Researcher: The target is an ester cyclase from Streptosporangiaceae: MSDLWAVKRQLADALNEHNLEAVLEVFSPDAVLVSPFGVAEGHEQIGWMYEQVFRSFPDFQLIVWYEATACDAPMMVEWTATGTHLGPILLPDGREMEATNRPVTFRGTCASFVEDGKIKTHREYFDQLELYTQLGLGLAEVAS

The starting binder is this nanobody: EVQLVESGGGLVQAGGSLRLSCVASGIDIDDASMAWYRQPPGNERDWVATINPYRTIYADSVKGRFTVSRDNAKNTLYLQMNSLEPEDTATYYCWDPLNKIWGQGTLVTVSS

This is the structural model for those sequences.
């Protein structure tokens, strides 16, 4: 029980240290990460995704509420992320948005399935609109 | 009820030094991410530095001249500003990103 939650704490610590090697060590080599940004399979794609977070938000910090649920299969937590938009960020339409120096605070939840002491499946849920409105973006109607 | 109160601003000659303080209440800054921003007259608020338990980072324009530190016993964040230049003239704010709280600001004027 407590050993399973150690994996989640190790991930959060590695993310807060911006230590990409330590982040990847928490994931199995064939792990799958699903998020609003898409699907990342394996260490190369997962690493690229987290590297973009650190690039966009060099002061990125994750605050995790491990007691948000009692569920441990999958292991679920709630989190709040903070950062300053100090590097380019890739938008869903393929454009790269230059740094705005705006602060961001956004919240989410994740679910992780652990196998053999490593994360095998990791699913992230957060509101992209919450993030983008803080960067000065909004909704637009789709052109016909 | 988080509150941030900056102090220590004033008029200083170019090349001089000044230390700003940000006293926090309602949170423990020991483990918090905190930031300094500044707003030059007639301009938008601009990021200066961030400190958290893992790192401290600075805007290129102040790197080597400014130092952020904290005194956990006083629950206070500091900004030591050395080698001040007229372009450092601004209202300086501390920022708590987790609670989304700004301080009221303290004015720094650097004369040539």

Modeller: Every structure and binding outcome here is a computer prediction, not a measurement.

Researcher: Numbering each chain sequentially, does P53N make the binder less effective?

Modeller: No, it is predicted to be more effective, so P53N is kept. The CDR2 proline only grazes target Q61, and asparagine makes no lasting contact, but neighbouring binder N52 now rests against Q61. Removing the rigid proline may let the loop settle.

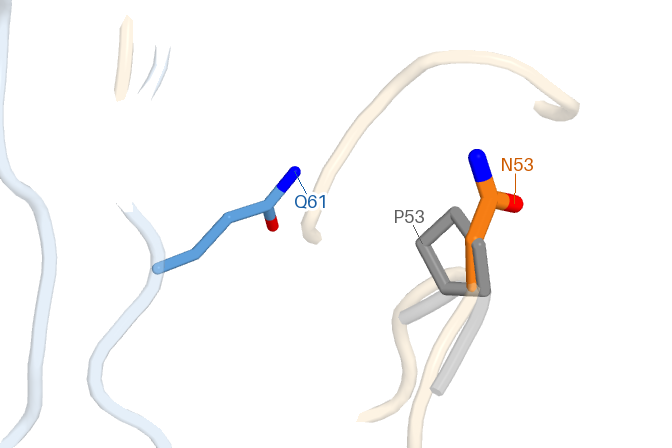
P53N beside target Q61, with the old side chain gray, the new one orange and target residues blue. The close-ups each come from a single predicted structure, whose polar contacts are dashed; the description keeps to bonds found in a majority of the models.

Researcher: Before I order I57V, does it hurt binding?

Modeller: Yes, predicted binding suffers badly. In CDR2, isoleucine lies against target P58 and D59. Valine, a carbon shorter, loses P58, which suggests that the extra reach matters.

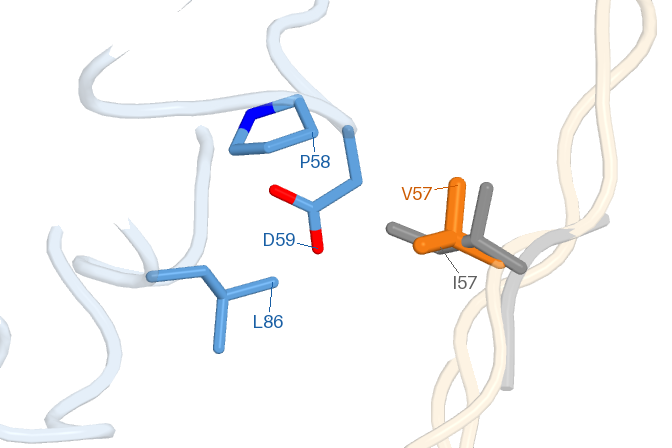
I57V with target P58, D59 and L86.

Researcher: Is the binder worse after I57R than the best design so far?

Modeller: Yes, it is predicted to bind far worse. No reliable pose emerges, so its contacts are unknown. A long, charged arginine may fit poorly where isoleucine meets target P58 and D59.

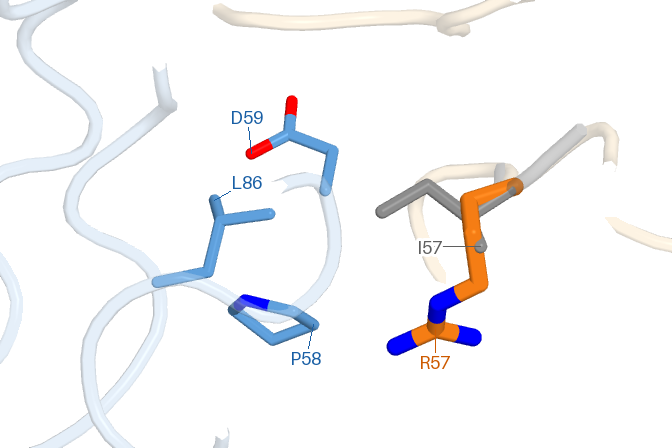
I57R laid onto the earlier design's pose, with target P58, D59 and L86.

Researcher: Does K100N render the binder less effective?

Modeller: Yes, much less, by prediction. The CDR3 lysine leans on target T105, whereas asparagine holds no steady contact, probably because it is too short. Binder N52 also loses touch with target Q61.

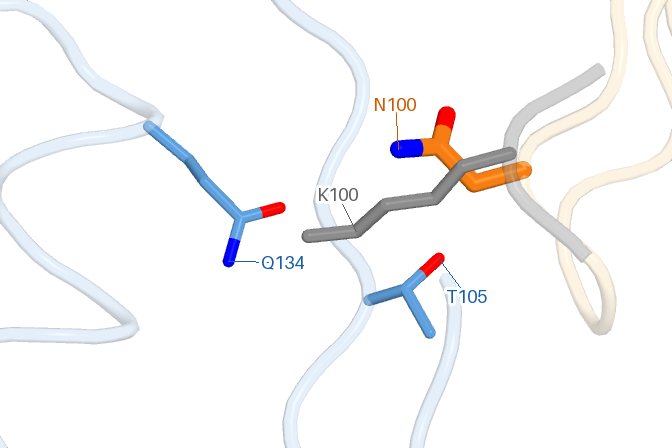
K100N with target T105 and Q134.

Researcher: Would ordering P97H cost me any binding?

Modeller: No, it is predicted to be essentially neutral, so proline stays. Both residues at this CDR3 position touch target T82 and make a backbone hydrogen bond to T105; histidine also reaches G83 and P103. Binder N52 and R55 gain hydrogen bonds to the target backbone, while binder Y54 shifts from target E17 to Q61. The added contacts bring no clear benefit.

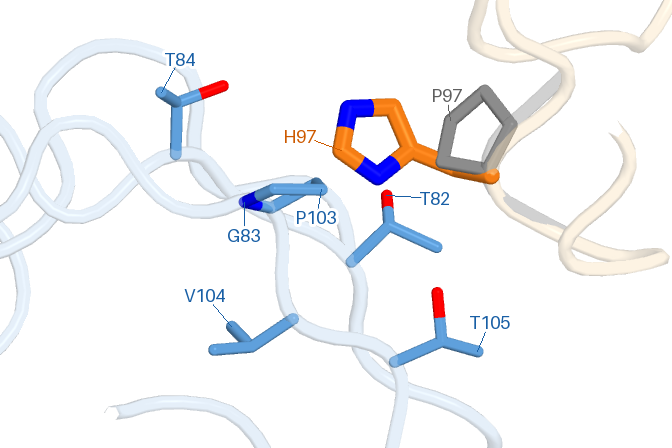
P97H with target T82, G83, P103 and T105.

Researcher: Does I57S bind worse than the best design so far?

Modeller: Yes, far worse in the prediction, with no trustworthy pose. Small, polar serine probably cannot replace isoleucine's nonpolar surface against target P58 and D59.

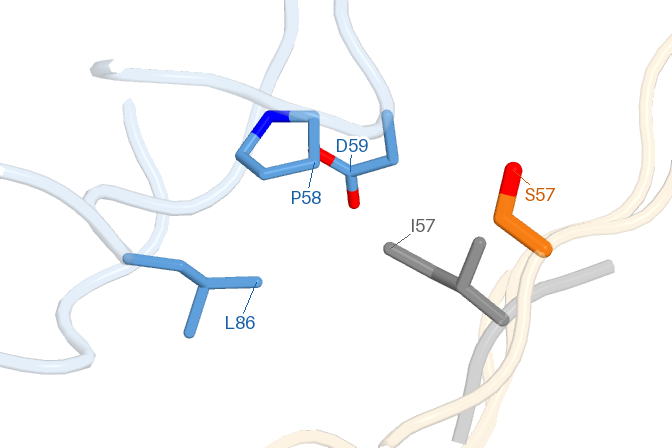
I57S with target P58, D59 and L86.

Researcher: Is the binder less effective with I57T?

Modeller: Yes, it is expected to be far less effective, and the pose is again uncertain. Threonine branches like isoleucine but is shorter and polar, so branching alone seems insufficient beside target P58 and D59.

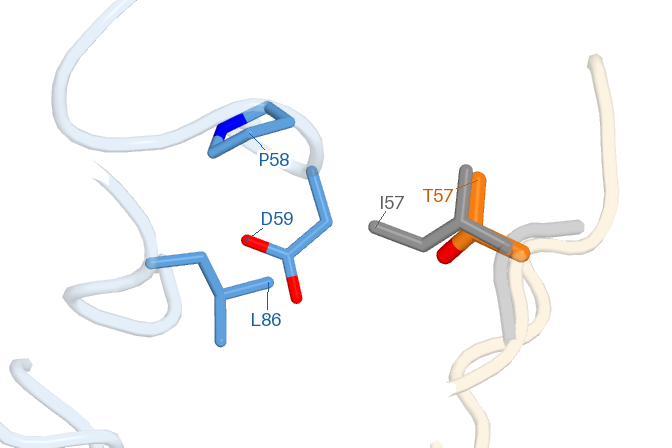
I57T laid onto the earlier design's pose, with target P58, D59 and L86.

Researcher: Before R55Y goes on the order sheet, does it hurt binding?

Modeller: Yes, modelled binding drops sharply. The CDR2 arginine hydrogen-bonds to the backbone of target N16 and E17, and both touches and bonds to H18. Tyrosine keeps H18, touches D59 and bonds to Q61 and the F60 backbone, but loses N16 and E17. Arginine's hold on that helical backbone seems hard to replace.

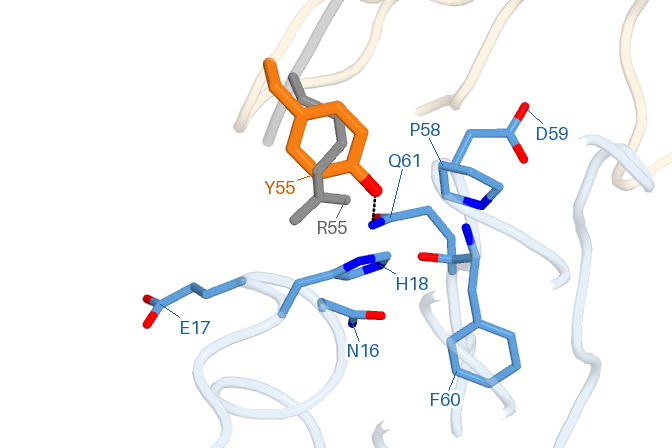
R55Y with target N16, E17, H18, D59, F60 and Q61.

Researcher: Does S33P leave us with a worse binder than the best design so far?

Modeller: No, it is predicted to bind better, and S33P joins P53N. The CDR1 serine only brushes target Q61 and T82, while proline sits against both. Binder N52 gains a hydrogen bond to the target's D59 backbone, binder L98 reaches target T82, and binder Y54 moves from target E17 to Q61. The ring may fill a gap over these strands and steady the loop.

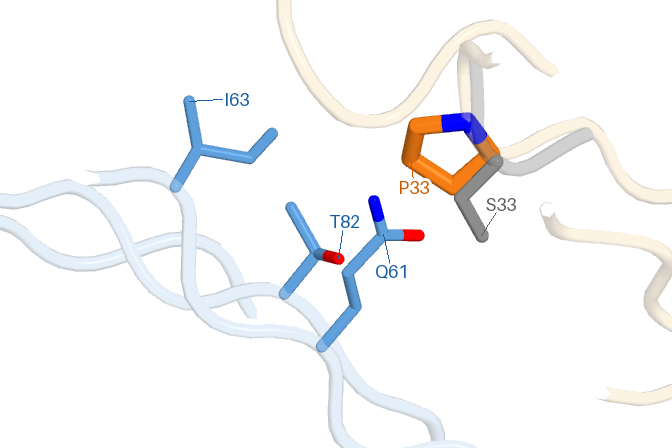
S33P with target Q61, I63 and T82.

Researcher: Does Y54F make the binder less effective?

Modeller: Yes, predicted binding is much weaker. The CDR2 tyrosine rests on target N16 and Q61; phenylalanine keeps N16 but trades Q61 for E17. A polar tip may suit this polar patch, though the contacts don't explain so large a loss.

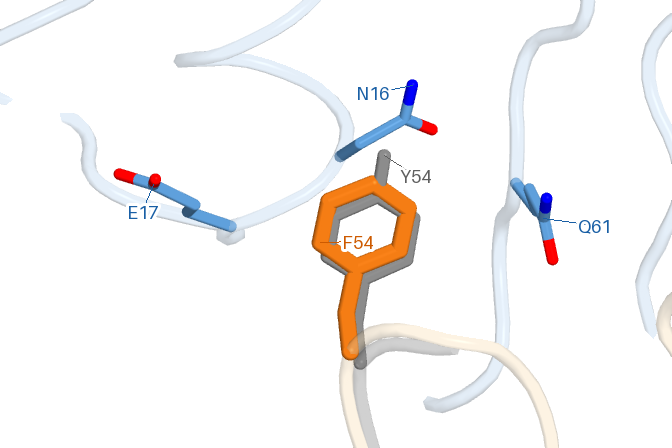
Y54F with target N16, E17 and Q61.

Researcher: If I order P97F, will binding suffer?

Modeller: No, it is predicted to help, so P97F is carried forward too. Phenylalanine keeps proline's contact with target T82 and backbone bond to T105, and extends over G83 and P103. Binder T50 gains a hydrogen bond to target T84, and binder R55 to the target's F60 backbone, while binder P33 and L98 lose target Q61 and T82, respectively. Histidine reaches the same residues without benefit, so a larger, more hydrophobic ring may be the difference.

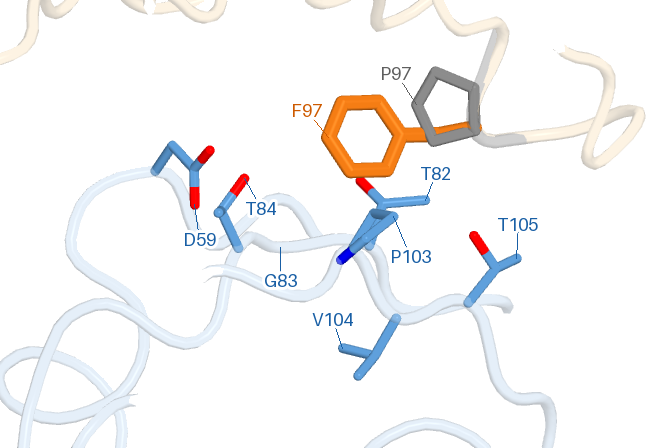
P97F with target T82, G83, P103 and T105.

Researcher: Is Y54R worse than the best design so far?

Modeller: No, predicted binding is about the same, and tyrosine stays. Tyrosine by now hydrogen-bonds to target N16 as well as touching N16 and Q61. Arginine lies along target N16 and E17, forms salt bridges with D13 and E17, and bonds to the D13 backbone. Nearby CDR2 hydrogen bonds also rearrange. This fits a preference for a polar tip, with the salt bridges perhaps only repaying the cost of shedding water.

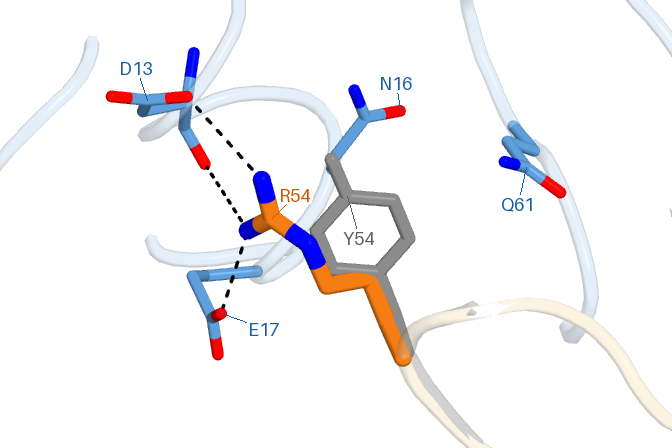
Y54R with target D13, N16, E17 and Q61.

Researcher: Does I57W reduce the binder's effectiveness?

Modeller: Yes, greatly, according to the prediction. Tryptophan retains target P58 and D59 and even bonds to the P58 backbone. However, binder T50, N52 and Y54 lose their hydrogen bonds to target T84, D59 and N16, respectively. Its bulk probably displaces the rest of CDR2.

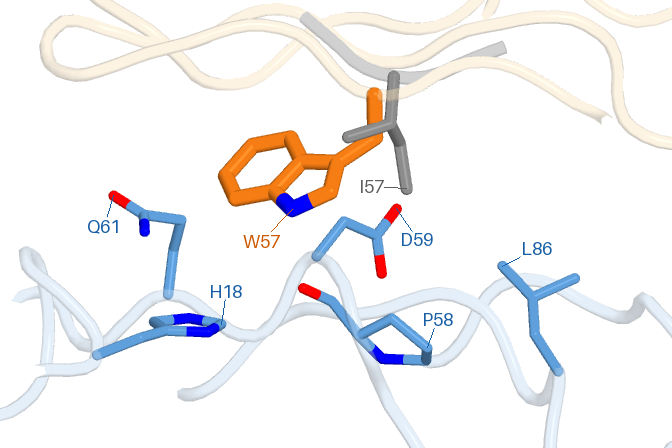
I57W with target H18, P58, D59, Q61 and L86.

Researcher: Before I add N53S to the order, does it harm binding?

Modeller: No, the computed effect is essentially neutral, so asparagine remains. It only skims target Q61, whereas serine hydrogen-bonds to it. That gain may be offset as binder Y54 and R55 lose their bonds to target N16 and F60, respectively.

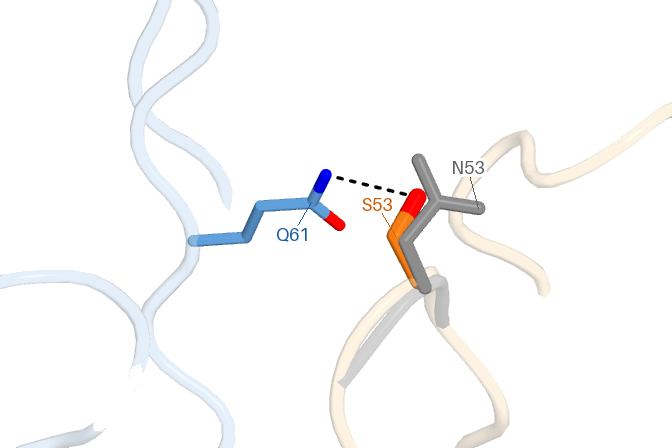
N53S with target Q61.

Researcher: Does T50I bind worse than the best design so far?

Modeller: No, about equally in the prediction, and threonine is retained. This CDR2 threonine touches target D59 and hydrogen-bonds to D59 and T84. Isoleucine fits against both without bonding, while binder W47 shifts from target T84 to N101. Close packing apparently makes up for the lost bonds.

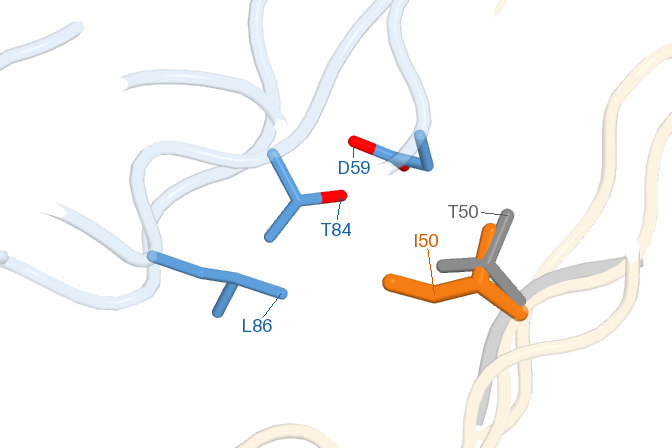
T50I with target D59, T84 and L86.

Researcher: Does N52L render the binder less effective?

Modeller: Yes, it is predicted to be far less effective. The CDR2 asparagine touches target Q61 and bonds to the D59 backbone; leucine touches both but cannot make that bond. Binder T50 and Y54 lose bonds to target T84 and N16, and binder P33 leaves target T82. New contacts from binder Y37 and W102 to target T84 and P103 apparently cannot compensate.

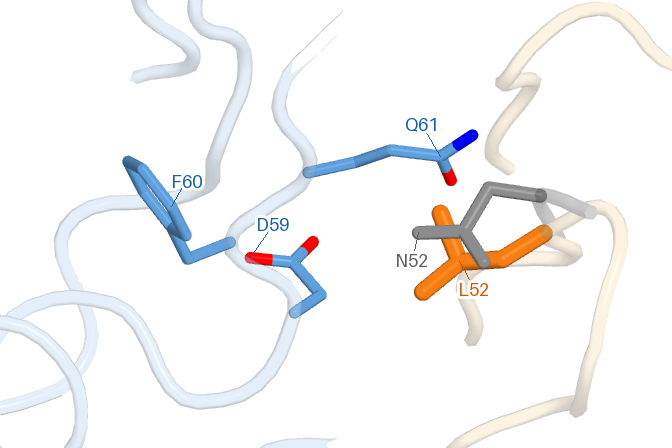
N52L with target D59, F60 and Q61.

Researcher: Which design comes out best across the trials?

Modeller: The one with the mutations S33P/P53N/P97F, which has a confidently modelled interface and is predicted to bind far better than the start: EVQLVESGGGLVQAGGSLRLSCVASGIDIDDAPMAWYRQPPGNERDWVATINNYRTIYADSVKGRFTVSRDNAKNTLYLQMNSLEPEDTATYYCWDFLNKIWGQGTLVTVSS

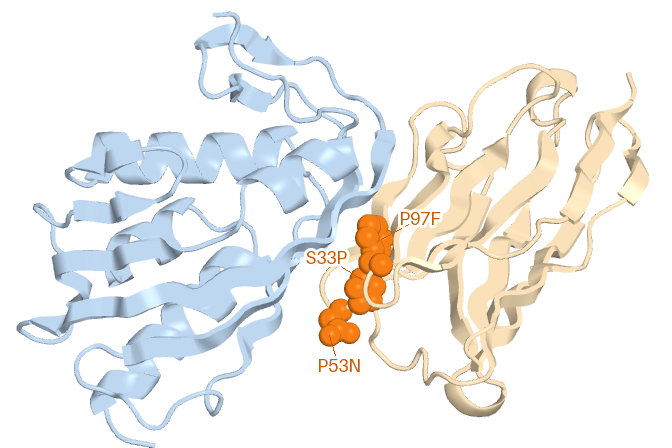
The final complex, with the target pale blue, the binder pale orange and the S33P/P53N/P97F side chains as orange spheres.

Researcher: What does this target want from a binder?

Modeller: The predictions favor a closely fitted CDR2: isoleucine at 57 against target P58 and D59, arginine at 55 bonding to target H18 and nearby backbone, asparagine at 52 bonding to the target's D59 backbone, and a large, polar-tipped residue at 54 beside target N16. Binder position 53 accepts asparagine or serine, and 50 threonine or isoleucine.

Over the target's strands, they favor binder P33 on target T82, a hydrophobic ring at 97 across target T82, G83 and P103, and the long binder K100 on target T105. Binder Y37, D46, W47, W95 and L98 also make contact but are untested.

They disfavor shorter, polar or bulkier replacements at 57, proline at 53, and N52L, Y54F, R55Y or K100N. Extra contacts alone do not ensure better predicted binding, especially when neighbouring hydrogen bonds are lost.